# An antibody Fv against an anti-sigma factor antagonist

Our target is an anti-sigma factor antagonist from Candidatus Schekmanbacteria, possibly a single domain of the full protein. The site combines helical surface with neighbouring loops, and it mixes hydrophobic, polar and acidic side chains.

Here is the target: MEELNKIKKSKQGIFSIVSVSDAIVEDVASEFQKAVSESLERGEVKIILDLTSVPFISSKGLEILLEMHKESQKKGGGIKIASPSEICVDIFYATHLANSLEIYSDIESARRSFL

And here is our starting Fv: VH: EVQLVESGGGLVQPGGSLRLSCAASGFDVEFRFIHWVRQAPGKGLEWVASIFAAFDIISYADSVKGRFTISADTSKNTAYLQMNSLRAEDTAVYYCARMKYNLPRPNLFAYFPYWGQGTLVTVSS VL: DIQMTQSPSSLSASVGDRVTITCRASQSIGDNLAWYQQKPGSAPSLLIYSATSLQSGVPSRFSGSRSGTDFTLTISSLQPEDFATYYCQQDNPWYPLTFGQGTKVEIK

Modelled complex:
């Protein structure tokens, strides 16, 4: 079984939804970076990161997330967070990344915020 | 069930030291942002310090910087507030508290639904 | 820093009275305000979050409202257990979390 296939992408209109099914650490963080980079190369710059199944994100994962967000913004888009766990929200608050990232309780709310 | 239990308060002379403990249950101290908030007798609430142990992120109020040290022992699921060079104005009930957040605002809003019962620190000659 | 100014500092009221407490933010904080009740010898207890949302288990006689930077906590019919001190609290990503100075509700 391919455990490194933890990233699922789908498209809804002009939005790309990136869903992660495990903690954003190590190889999952690299797979996430690759997935977002591929979307940006195709001009898919309005990205919703679905954290429904993400129990934790490491310091490296946060670094990659912020870097990808900034790259998306340079291309006229951005990454918006949907459905984070309480632990992930604590992390975003404690690291002050909540000052740079928009965070929503569900995908629909994040989608509406791009409109 | 989330619970927070403070201990370690007492009477101490000015210039002395005390260590407060905040024993937690129902969640892992390592992965939650833990706060100390104090209340002087007859006065309001003052935030003192915070720790997010997993990332070693620590903040202090200006009034306690250099004198107080917050830490955590994740194996005991306990946060600590080491208080040194104590002054009369440090006399207060000390609470530990845990945040919750409201979404889906673009800016997170943090509030405190979880408090311990507090431990009294009296700094007096 | 964002200053939270509560008024009044204290009030006297009778059981059954409608009680109104206000909290003014020194700058815009949106709905990012919570209300707490504190009885002597006890920790603060959350009543309202996000300016108007009632915490689970809090009686419906408590309500919150906002007009610009002015926030109001209302107790529609004061009960004996409501004699306490009430605090507002804001959080803003650019400034430290702060509490209002408190409003003491006393029996008349």
């Amino acid at each position: 079984m391919e455990e490194l296939n933890k990233i699922k992408k789908s498209k809804q209109g002009i939005f790309s939804i990136v869903s992660v099914s495990d903690a954003i650490v190590e190889d999952v963080a690299s797979e996430f970076q690759k997935a977002v980079s591929e979307s940006l190369e195709r001009g898919e710059v309005k990205i919703i990161l679905d954290l429904t199944s993400v129990p934790f994100i490491s310091s490296k994962g946060l670094e990659i997330l912020l870097e990808m967000h900034k790259e998306s913004q340079k291309k006229g888009g951005g990454i918006k967070i949907a459905s984070p766990s309480e632990i992930c929200v604590d992390i975003f608050y404690a690291t002050h990344l909540a000052n740079s990232l928009e965070i929503y309780s569900d995908i629909e709310s994040a989608r509406r915020s791009f409109l | 069930e989330v619970q927070l239990v403070e201990s370690g308060g007492g009477l101490v002379q000015p210039g002395g030291s005390l260590r407060l403990s905040c024993a937690a249950s129902g969640f892992d101290v390592e992965f939650r942002f833990i706060h100390w908030v104090r209340q002087a007798p007859g006065k309001g609430l003052e935030w003192v310090a915070s720790i997010f142990a997993a990332f070693d992120i620590i903040s202090y109020a200006d009034s306690v910087k250099g004198r107080f040290t917050i830490s955590a022992d994740t194996s005991k699921n306990t946060a600590y507030l080491q208080m040194n060079s104590l002054r009369a104005e440090d006399t207060a009930v000390y609470y530990c508290a845990r945040m919750k957040y409201n979404l889906p605002r673009p800016n997170l809003f943090a509030y405190f639904p979880y408090w311990g019962q507090g431990t009294l620190v009296t700094v007096s000659s | 820093d964002i200053q939270m100014t509560q008024s009044p500092s204290s009030l006297s009221a009778s059981v059954g009275d409608r009680v109104t407490i206000t909290c003014r933010a020194s700058q815009s904080i949106g709905d990012n305000l919570a209300w707490y009740q504190q009885k002597p010898g006890s920790a603060p207890s959350l009543l309202i979050y996000s300016a108007t949302s009632l915490q689970s288990g809090v009686p419906s006689r408590f309500s919150g409202s906002r007009s610009g930077t002015d926030f109001t906590l209302t107790i529609s019919s004061l009960q004996p257990e409501d004699f306490a001190t009430y605090y507002c609290q804001q959080d803003n990503p650019w400034y430290p979390l702060t509490f209002g100075q408190g409003t003491k509700v006393e029996i008349k």

Numbering runs sequentially along each chain. Binder residues carry VH or VL, and all others belong to the target. Both the structures and the effects on binding come from computation, not experiment. We compare each design with the baseline, meaning the best so far.

## 1. VH F55I and VH Y101K

In this model, VH F55I with VH Y101K appears to leave the binder far worse at binding. In the baseline, VH Phe55 in CDR-H2 covers Phe56, Ser58, Ser59, Leu62, Ile91 and Thr95. VH Tyr101 in CDR-H3 rests on Val89, Asp90 and Tyr93, and hydrogen-bonds to Asp90. The mutant has no reliable pose, so we can only suspect that losing both rings costs too much packing.

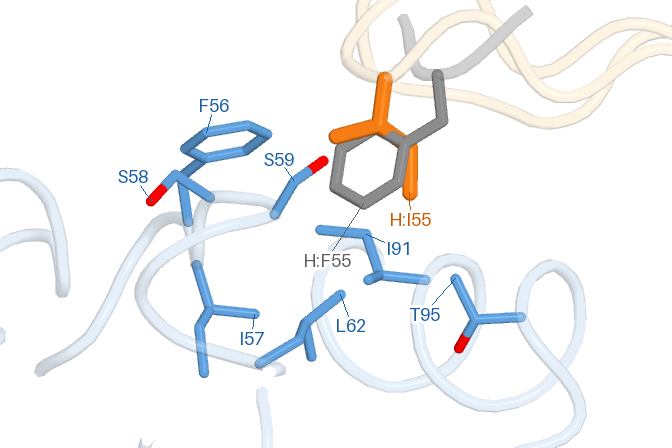
VH F55I near target Phe56, Leu62 and Ile91, with the old side chain gray, the new one orange and target residues blue. These views use one predicted model apiece and draw its polar contacts as dashes; the text counts only contacts that most of the models share.

## 2. VH F52R

Next comes VH F52R, which seems to hurt predicted binding badly. The CDR-H2 phenylalanine lies against Asp90, Ile91 and Ala94. You might expect arginine to pair with the aspartate, but the model cannot place this binder with confidence. A flexible, charged side chain probably suits the nonpolar Ile91 and Ala94 poorly.

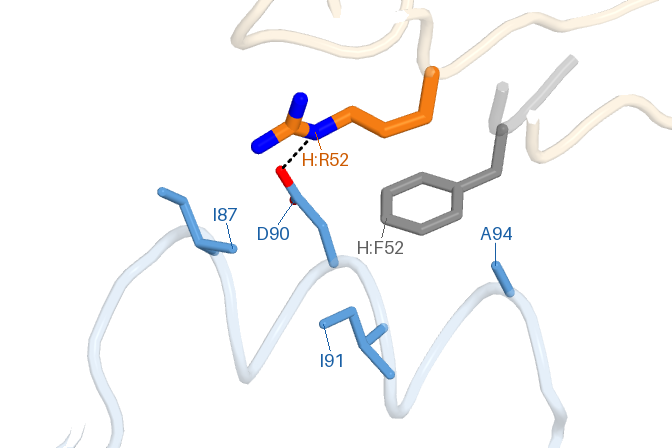
VH F52R beside target Ile87, Asp90, Ile91 and Ala94.

## 3. VH L108V and VL D91N

Let's talk about VH L108V with VL D91N. The pair is predicted to hurt binding. In CDR-H3, the shorter valine keeps Tyr93 and Ala98 but no longer reaches Val89. In CDR-L3, VL Asp91 packs against Tyr93 and hydrogen-bonds to it, whereas asparagine makes only a hydrogen bond involving backbone. Either loss could be responsible.

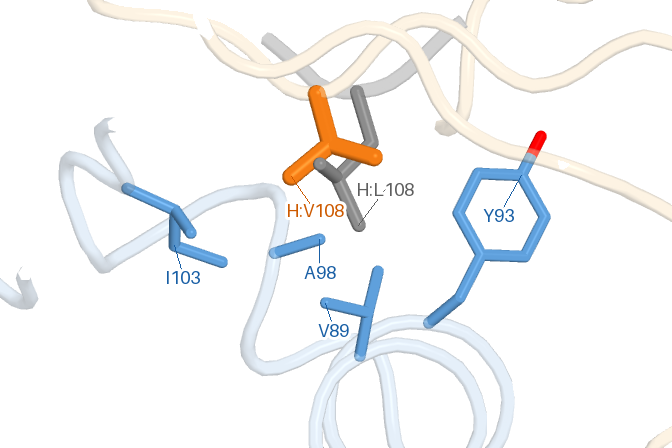
VH L108V with target Val89, Tyr93, Ala98 and Ile103.

## 4. VH F31Y and VH R98G

Under VH F31Y and VH R98G, computed affinity drops sharply. Tyrosine in CDR-H1 keeps the contact with Ile87 but gives up Phe56. Glycine removes the salt bridge from VH Arg98 to Glu86, and VH Leu103 also loses Ile103. The missing charge pair is a likely cause, though this design does not isolate it.

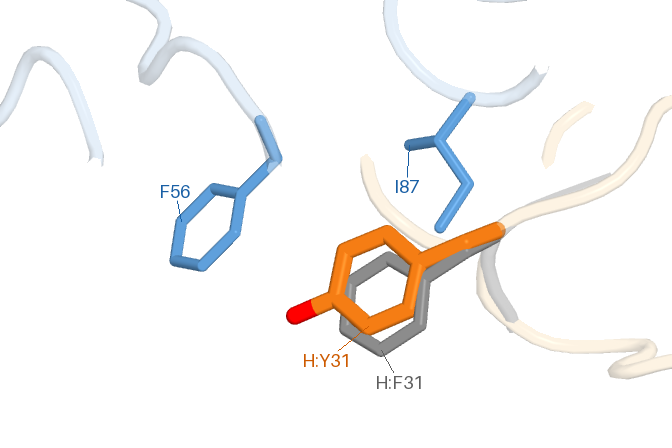
VH F31Y next to target Phe56 and Ile87.

## 5. VH I57V and VH L103I

The sequence containing VH I57V and VH L103I is expected to bind more loosely. Valine in CDR-H2 still touches Ala94 but falls short of Thr95. In CDR-H3, isoleucine keeps Ile103 and trades Pro84 and Ser105 for Tyr104. Both mutations are conservative, which suggests that reach or shape matters as well as hydrophobicity.

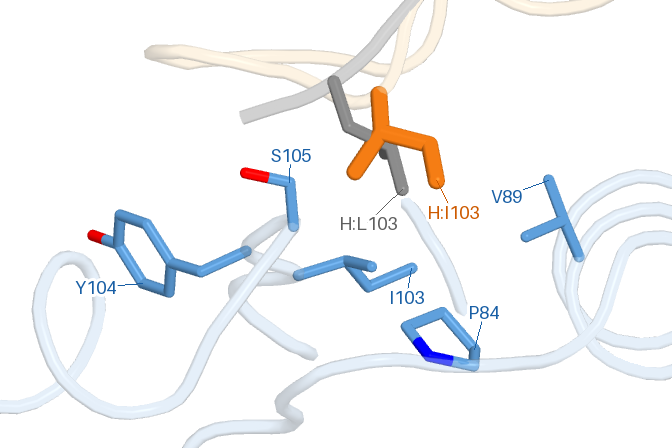
VH L103I among target Pro84, Ile103, Tyr104 and Ser105.

## 6. VH R32Q

VH R32Q greatly weakens modelled binding. This CDR-H1 arginine forms salt bridges with both Glu86 and Asp90, while glutamine manages only a hydrogen bond to Asp90. With nothing else mutated, we can infer that this acidic patch favors a long, positively charged partner.

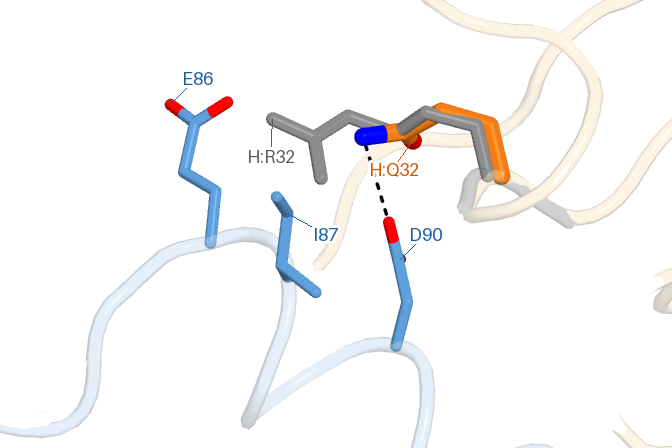
VH R32Q facing target Glu86, Ile87 and Asp90.

## 7. VH L103N

With VH L103N, the modelled binder appears worse at holding the target. Leucine packs against Pro84, Ile103 and Ser105; asparagine merely grazes Ile103, Tyr104 and Ser105. The two side chains are similar in size, so the polar amide is probably a poor substitute for nonpolar bulk on these loops.

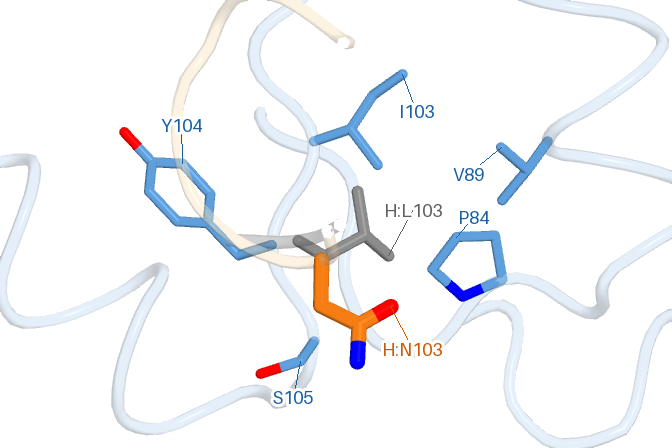
VH L103N near target Pro84, Ile103, Tyr104 and Ser105.

## 8. VH F31M and VH Y101F

VH F31M with VH Y101F seems not to matter for predicted binding. Methionine preserves the contacts with Phe56 and Ile87. Phenylalanine still covers Val89, Asp90 and Tyr93, but it has no hydroxyl to bond to Asp90. That suggests the ring contributes more than the hydrogen bond. We keep the starting baseline.

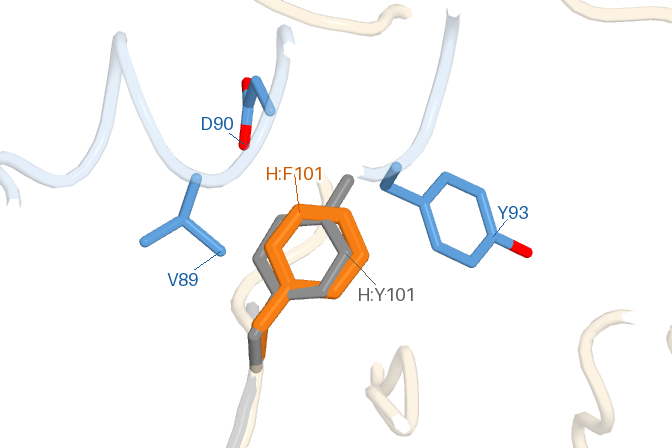
VH Y101F against target Val89, Asp90 and Tyr93.

## 9. VH F55L and VH R105G

Now take VH F55L with VH R105G. Together they leave predicted binding about the same. Leucine retains only Ile91 from the phenylalanine's broad footprint, and in CDR-H3 both arginine and glycine just brush Ile103. Nearby, VH Phe33 gains Asp90 while VH Phe52 loses Ala94. The large ring appears dispensable, at least in this pairing.

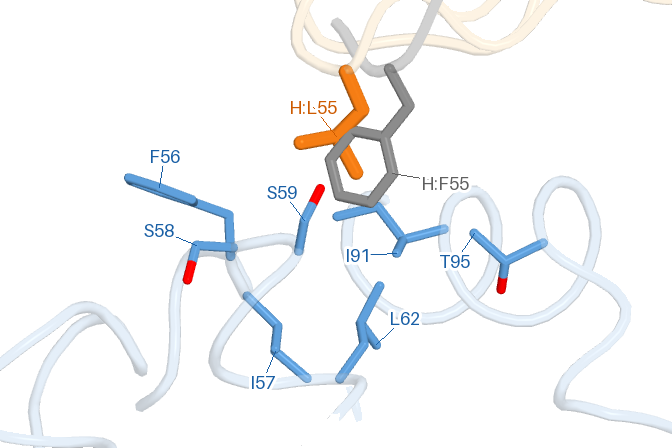
VH F55L with target Phe56, Ser58, Leu62, Ile91 and Thr95.

## 10. VH F55L and VH P104R

Under VH F55L and VH P104R, predicted affinity goes up. Leucine touches Phe56 and Ile91, while the CDR-H3 arginine gives up proline's contact with Tyr104 and finds no lasting partner. VH Phe33 gains Asp90 and VH Ala54 gains Phe56, but VH Phe52, VH Ile57 and VH Leu103 each lose some packing.

The contacts do not explain the gain. Comparison with design 9 hints at VH P104R, perhaps through loop shape, but it is not tested alone. Both mutations enter the baseline.

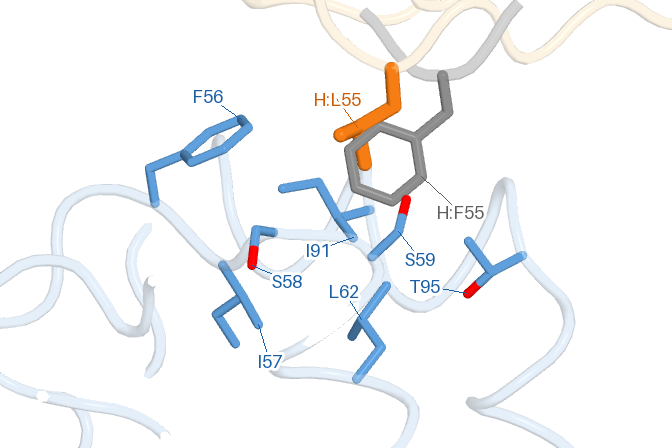
VH F55L beside target Phe56, Ser58, Ile91 and Thr95.

## 11. VL P93T

The sequence containing VL P93T is predicted to bind more tightly. The CDR-L3 proline already makes a backbone hydrogen bond with Asn99. Threonine keeps it and adds a side-chain hydrogen bond, which proline cannot offer. That plausibly explains the gain, and we carry this mutation forward.

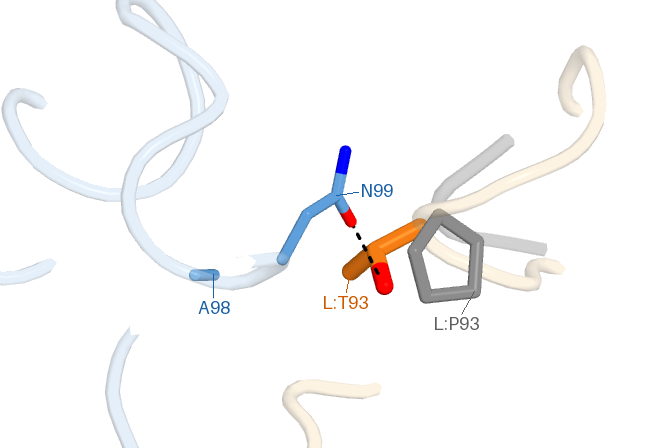
VL P93T near target Ala98 and Asn99.

## 12. VL L97F

VL L97F leaves computed binding essentially as it is. Leucine and phenylalanine alike only skim Tyr93, so the extra bulk in CDR-L3 seems to find little to grip. Elsewhere, VH Leu103 regains Ile103 and VH Pro106 loses Glu102. The baseline stands.

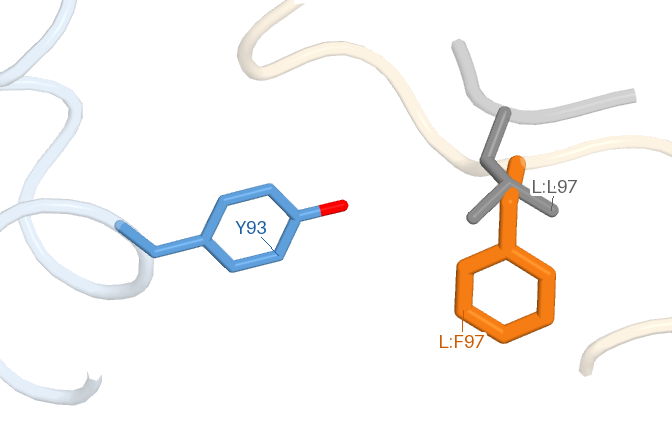
VL L97F beside target Tyr93.

## 13. VH M99K and VH L103I

In this model, VH M99K with VH L103I appears to leave the binder much worse off. VH Met99 in CDR-H3 packs against Tyr93, but lysine hardly reaches it. Tyr93 also loses its packing with VH Phe33 and its hydrogen bond with VL Asp91, and VH Leu108 leaves Ala98. Isoleucine at VH 103 swaps Val89 for Ile103 and Tyr104.

Placing a charge in the cluster around Tyr93 may unsettle it. However, VH L103I also appears in the weaker design 5, so it may share the blame.

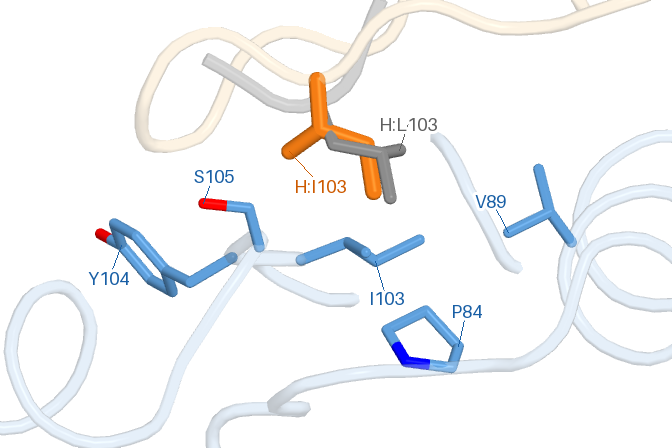
VH L103I among target Pro84, Val89, Ile103, Tyr104 and Ser105.

## 14. VH L108I and VL W94E

VH L108I with VL W94E seems to make little difference to predicted binding. Isoleucine matches leucine's contacts with Val89, Tyr93, Ala98 and Ile103. In CDR-L3, glutamate only grazes Asn99, where tryptophan packs against it, while VH Leu103 picks up Ile103. The tryptophan may contribute little, and neither mutation is kept.

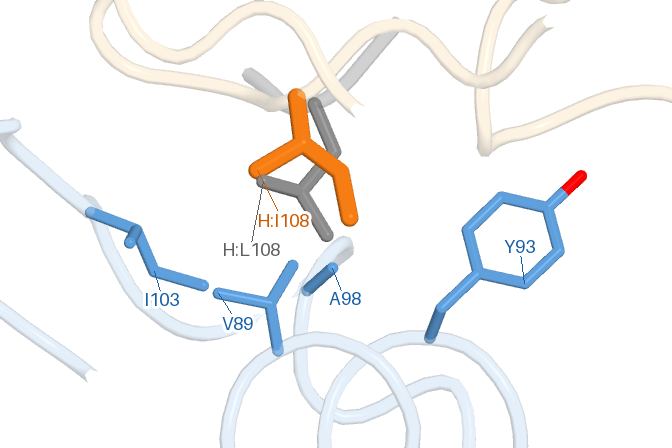
VH L108I with target Val89, Tyr93, Ala98 and Ile103.

## 15. VH F33L and VH R105G

Let's turn to VH F33L with VH R105G. The pair helps binding in the model. Leucine in CDR-H1 keeps phenylalanine's backbone hydrogen bond with Asp90 and its packing on Asp90, Tyr93 and Ala94. Glycine, like arginine, stays at the fringe. VH Phe52 gains Ile87 and VH Leu103 gains Ile103, while VH Leu108 loses Val89.

Smaller side chains may let the neighbours settle more snugly, but we cannot divide the credit. Both mutations join the baseline.

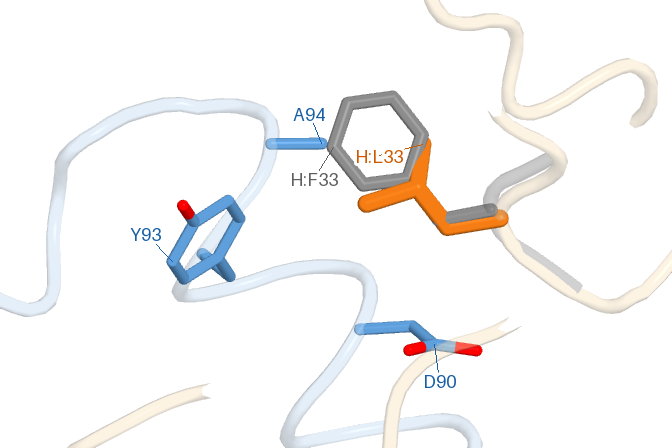
VH F33L against target Asp90, Tyr93 and Ala94.

## 16. VH P106N and VH L108I

Under VH P106N and VH L108I, expected affinity holds steady. Asparagine in CDR-H3 keeps Glu102 and Tyr104 and adds a hydrogen bond to the backbone of Ile103. VL Thr93 gains a backbone hydrogen bond with His96. Against that, isoleucine trades Tyr93 and Ala98 for Val89, VH Leu103 loses Ile103, and Tyr93 loses VH Leu33 and its bond to VL Asp91. Gains and losses may cancel, and the baseline stays.

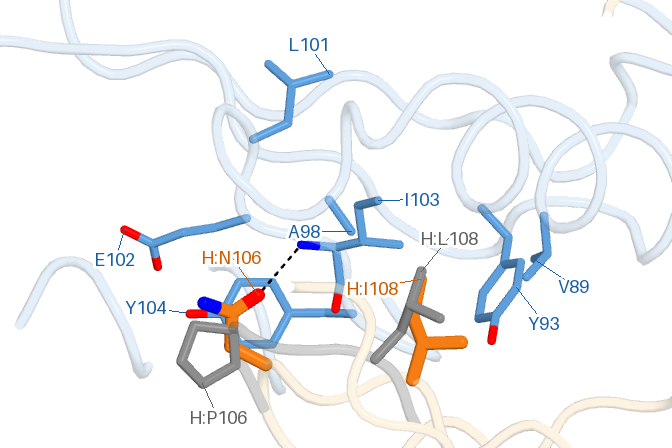
VH P106N and VH L108I near target Val89, Tyr93, Ala98, Glu102, Ile103 and Tyr104.

## 17. VH L103F and VL T93S

The sequence containing VH L103F and VL T93S is predicted to bind about as tightly as the baseline. Phenylalanine covers the same Pro84, Val89, Ile103, Tyr104 and Ser105 as leucine. Serine loses threonine's hydrogen bonds with Asn99, and VH Leu108 shifts from Ala98 to Val89. The larger ring might offset those lost bonds, though the contacts do not show it. We keep neither mutation.

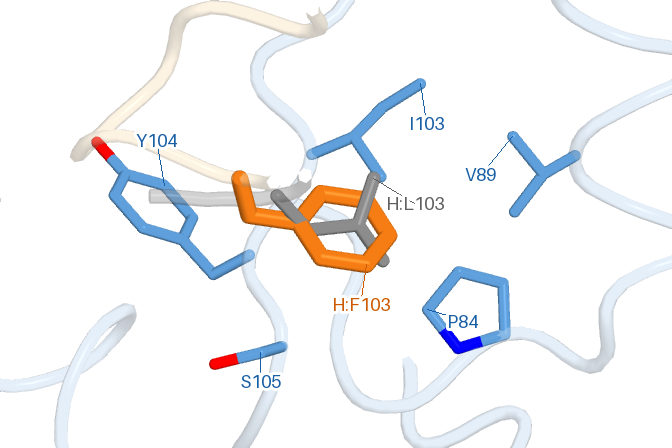
VH L103F among target Pro84, Val89, Ile103, Tyr104 and Ser105.

## What this target wants

The best is design 15, carrying VH F33L, VH F55L, VH P104R, VH R105G and VL P93T. It has a confidently modelled interface and is predicted to bind far better than the start.

Here is its sequence: VH: EVQLVESGGGLVQPGGSLRLSCAASGFDVEFRLIHWVRQAPGKGLEWVASIFAALDIISYADSVKGRFTISADTSKNTAYLQMNSLRAEDTAVYYCARMKYNLRGPNLFAYFPYWGQGTLVTVSS VL: DIQMTQSPSSLSASVGDRVTITCRASQSIGDNLAWYQQKPGSAPSLLIYSATSLQSGVPSRFSGSRSGTDFTLTISSLQPEDFATYYCQQDNTWYPLTFGQGTKVEIK

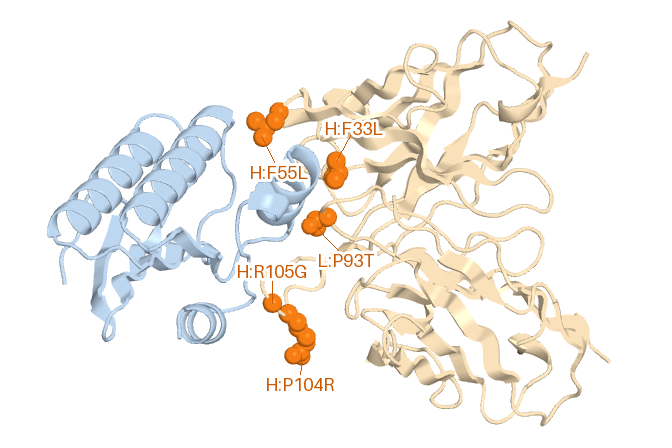
The whole final complex, with the target pale blue, the binder pale orange and side chains that differ from the start as orange spheres.

The predictions favor positive charge opposite Glu86 and Asp90, most clearly from VH Arg32 and probably from VH Arg98. Beside that, they favor hydrophobic packing: VH Phe52 over Ile91, and VH Met99, a ring at VH 101 and leucine or isoleucine at VH 108 around Tyr93. Leucine serves at VH 33 and VH 55, so not every ring is needed. On the target's loops, VH 103 suits leucine and appears to accept phenylalanine. At the edge, threonine at VL 93 offers Asn99 a hydrogen-bonding partner.

The predictions argue against neutralizing VH Arg32, putting arginine at VH 52 or placing asparagine at VH 103. With less certainty, because these mutations come in pairs, they also discourage removing VH Arg98, lysine at VH 99 or VH 101, isoleucine at VH 103, and shortening VH 57 or VH 108 to valine.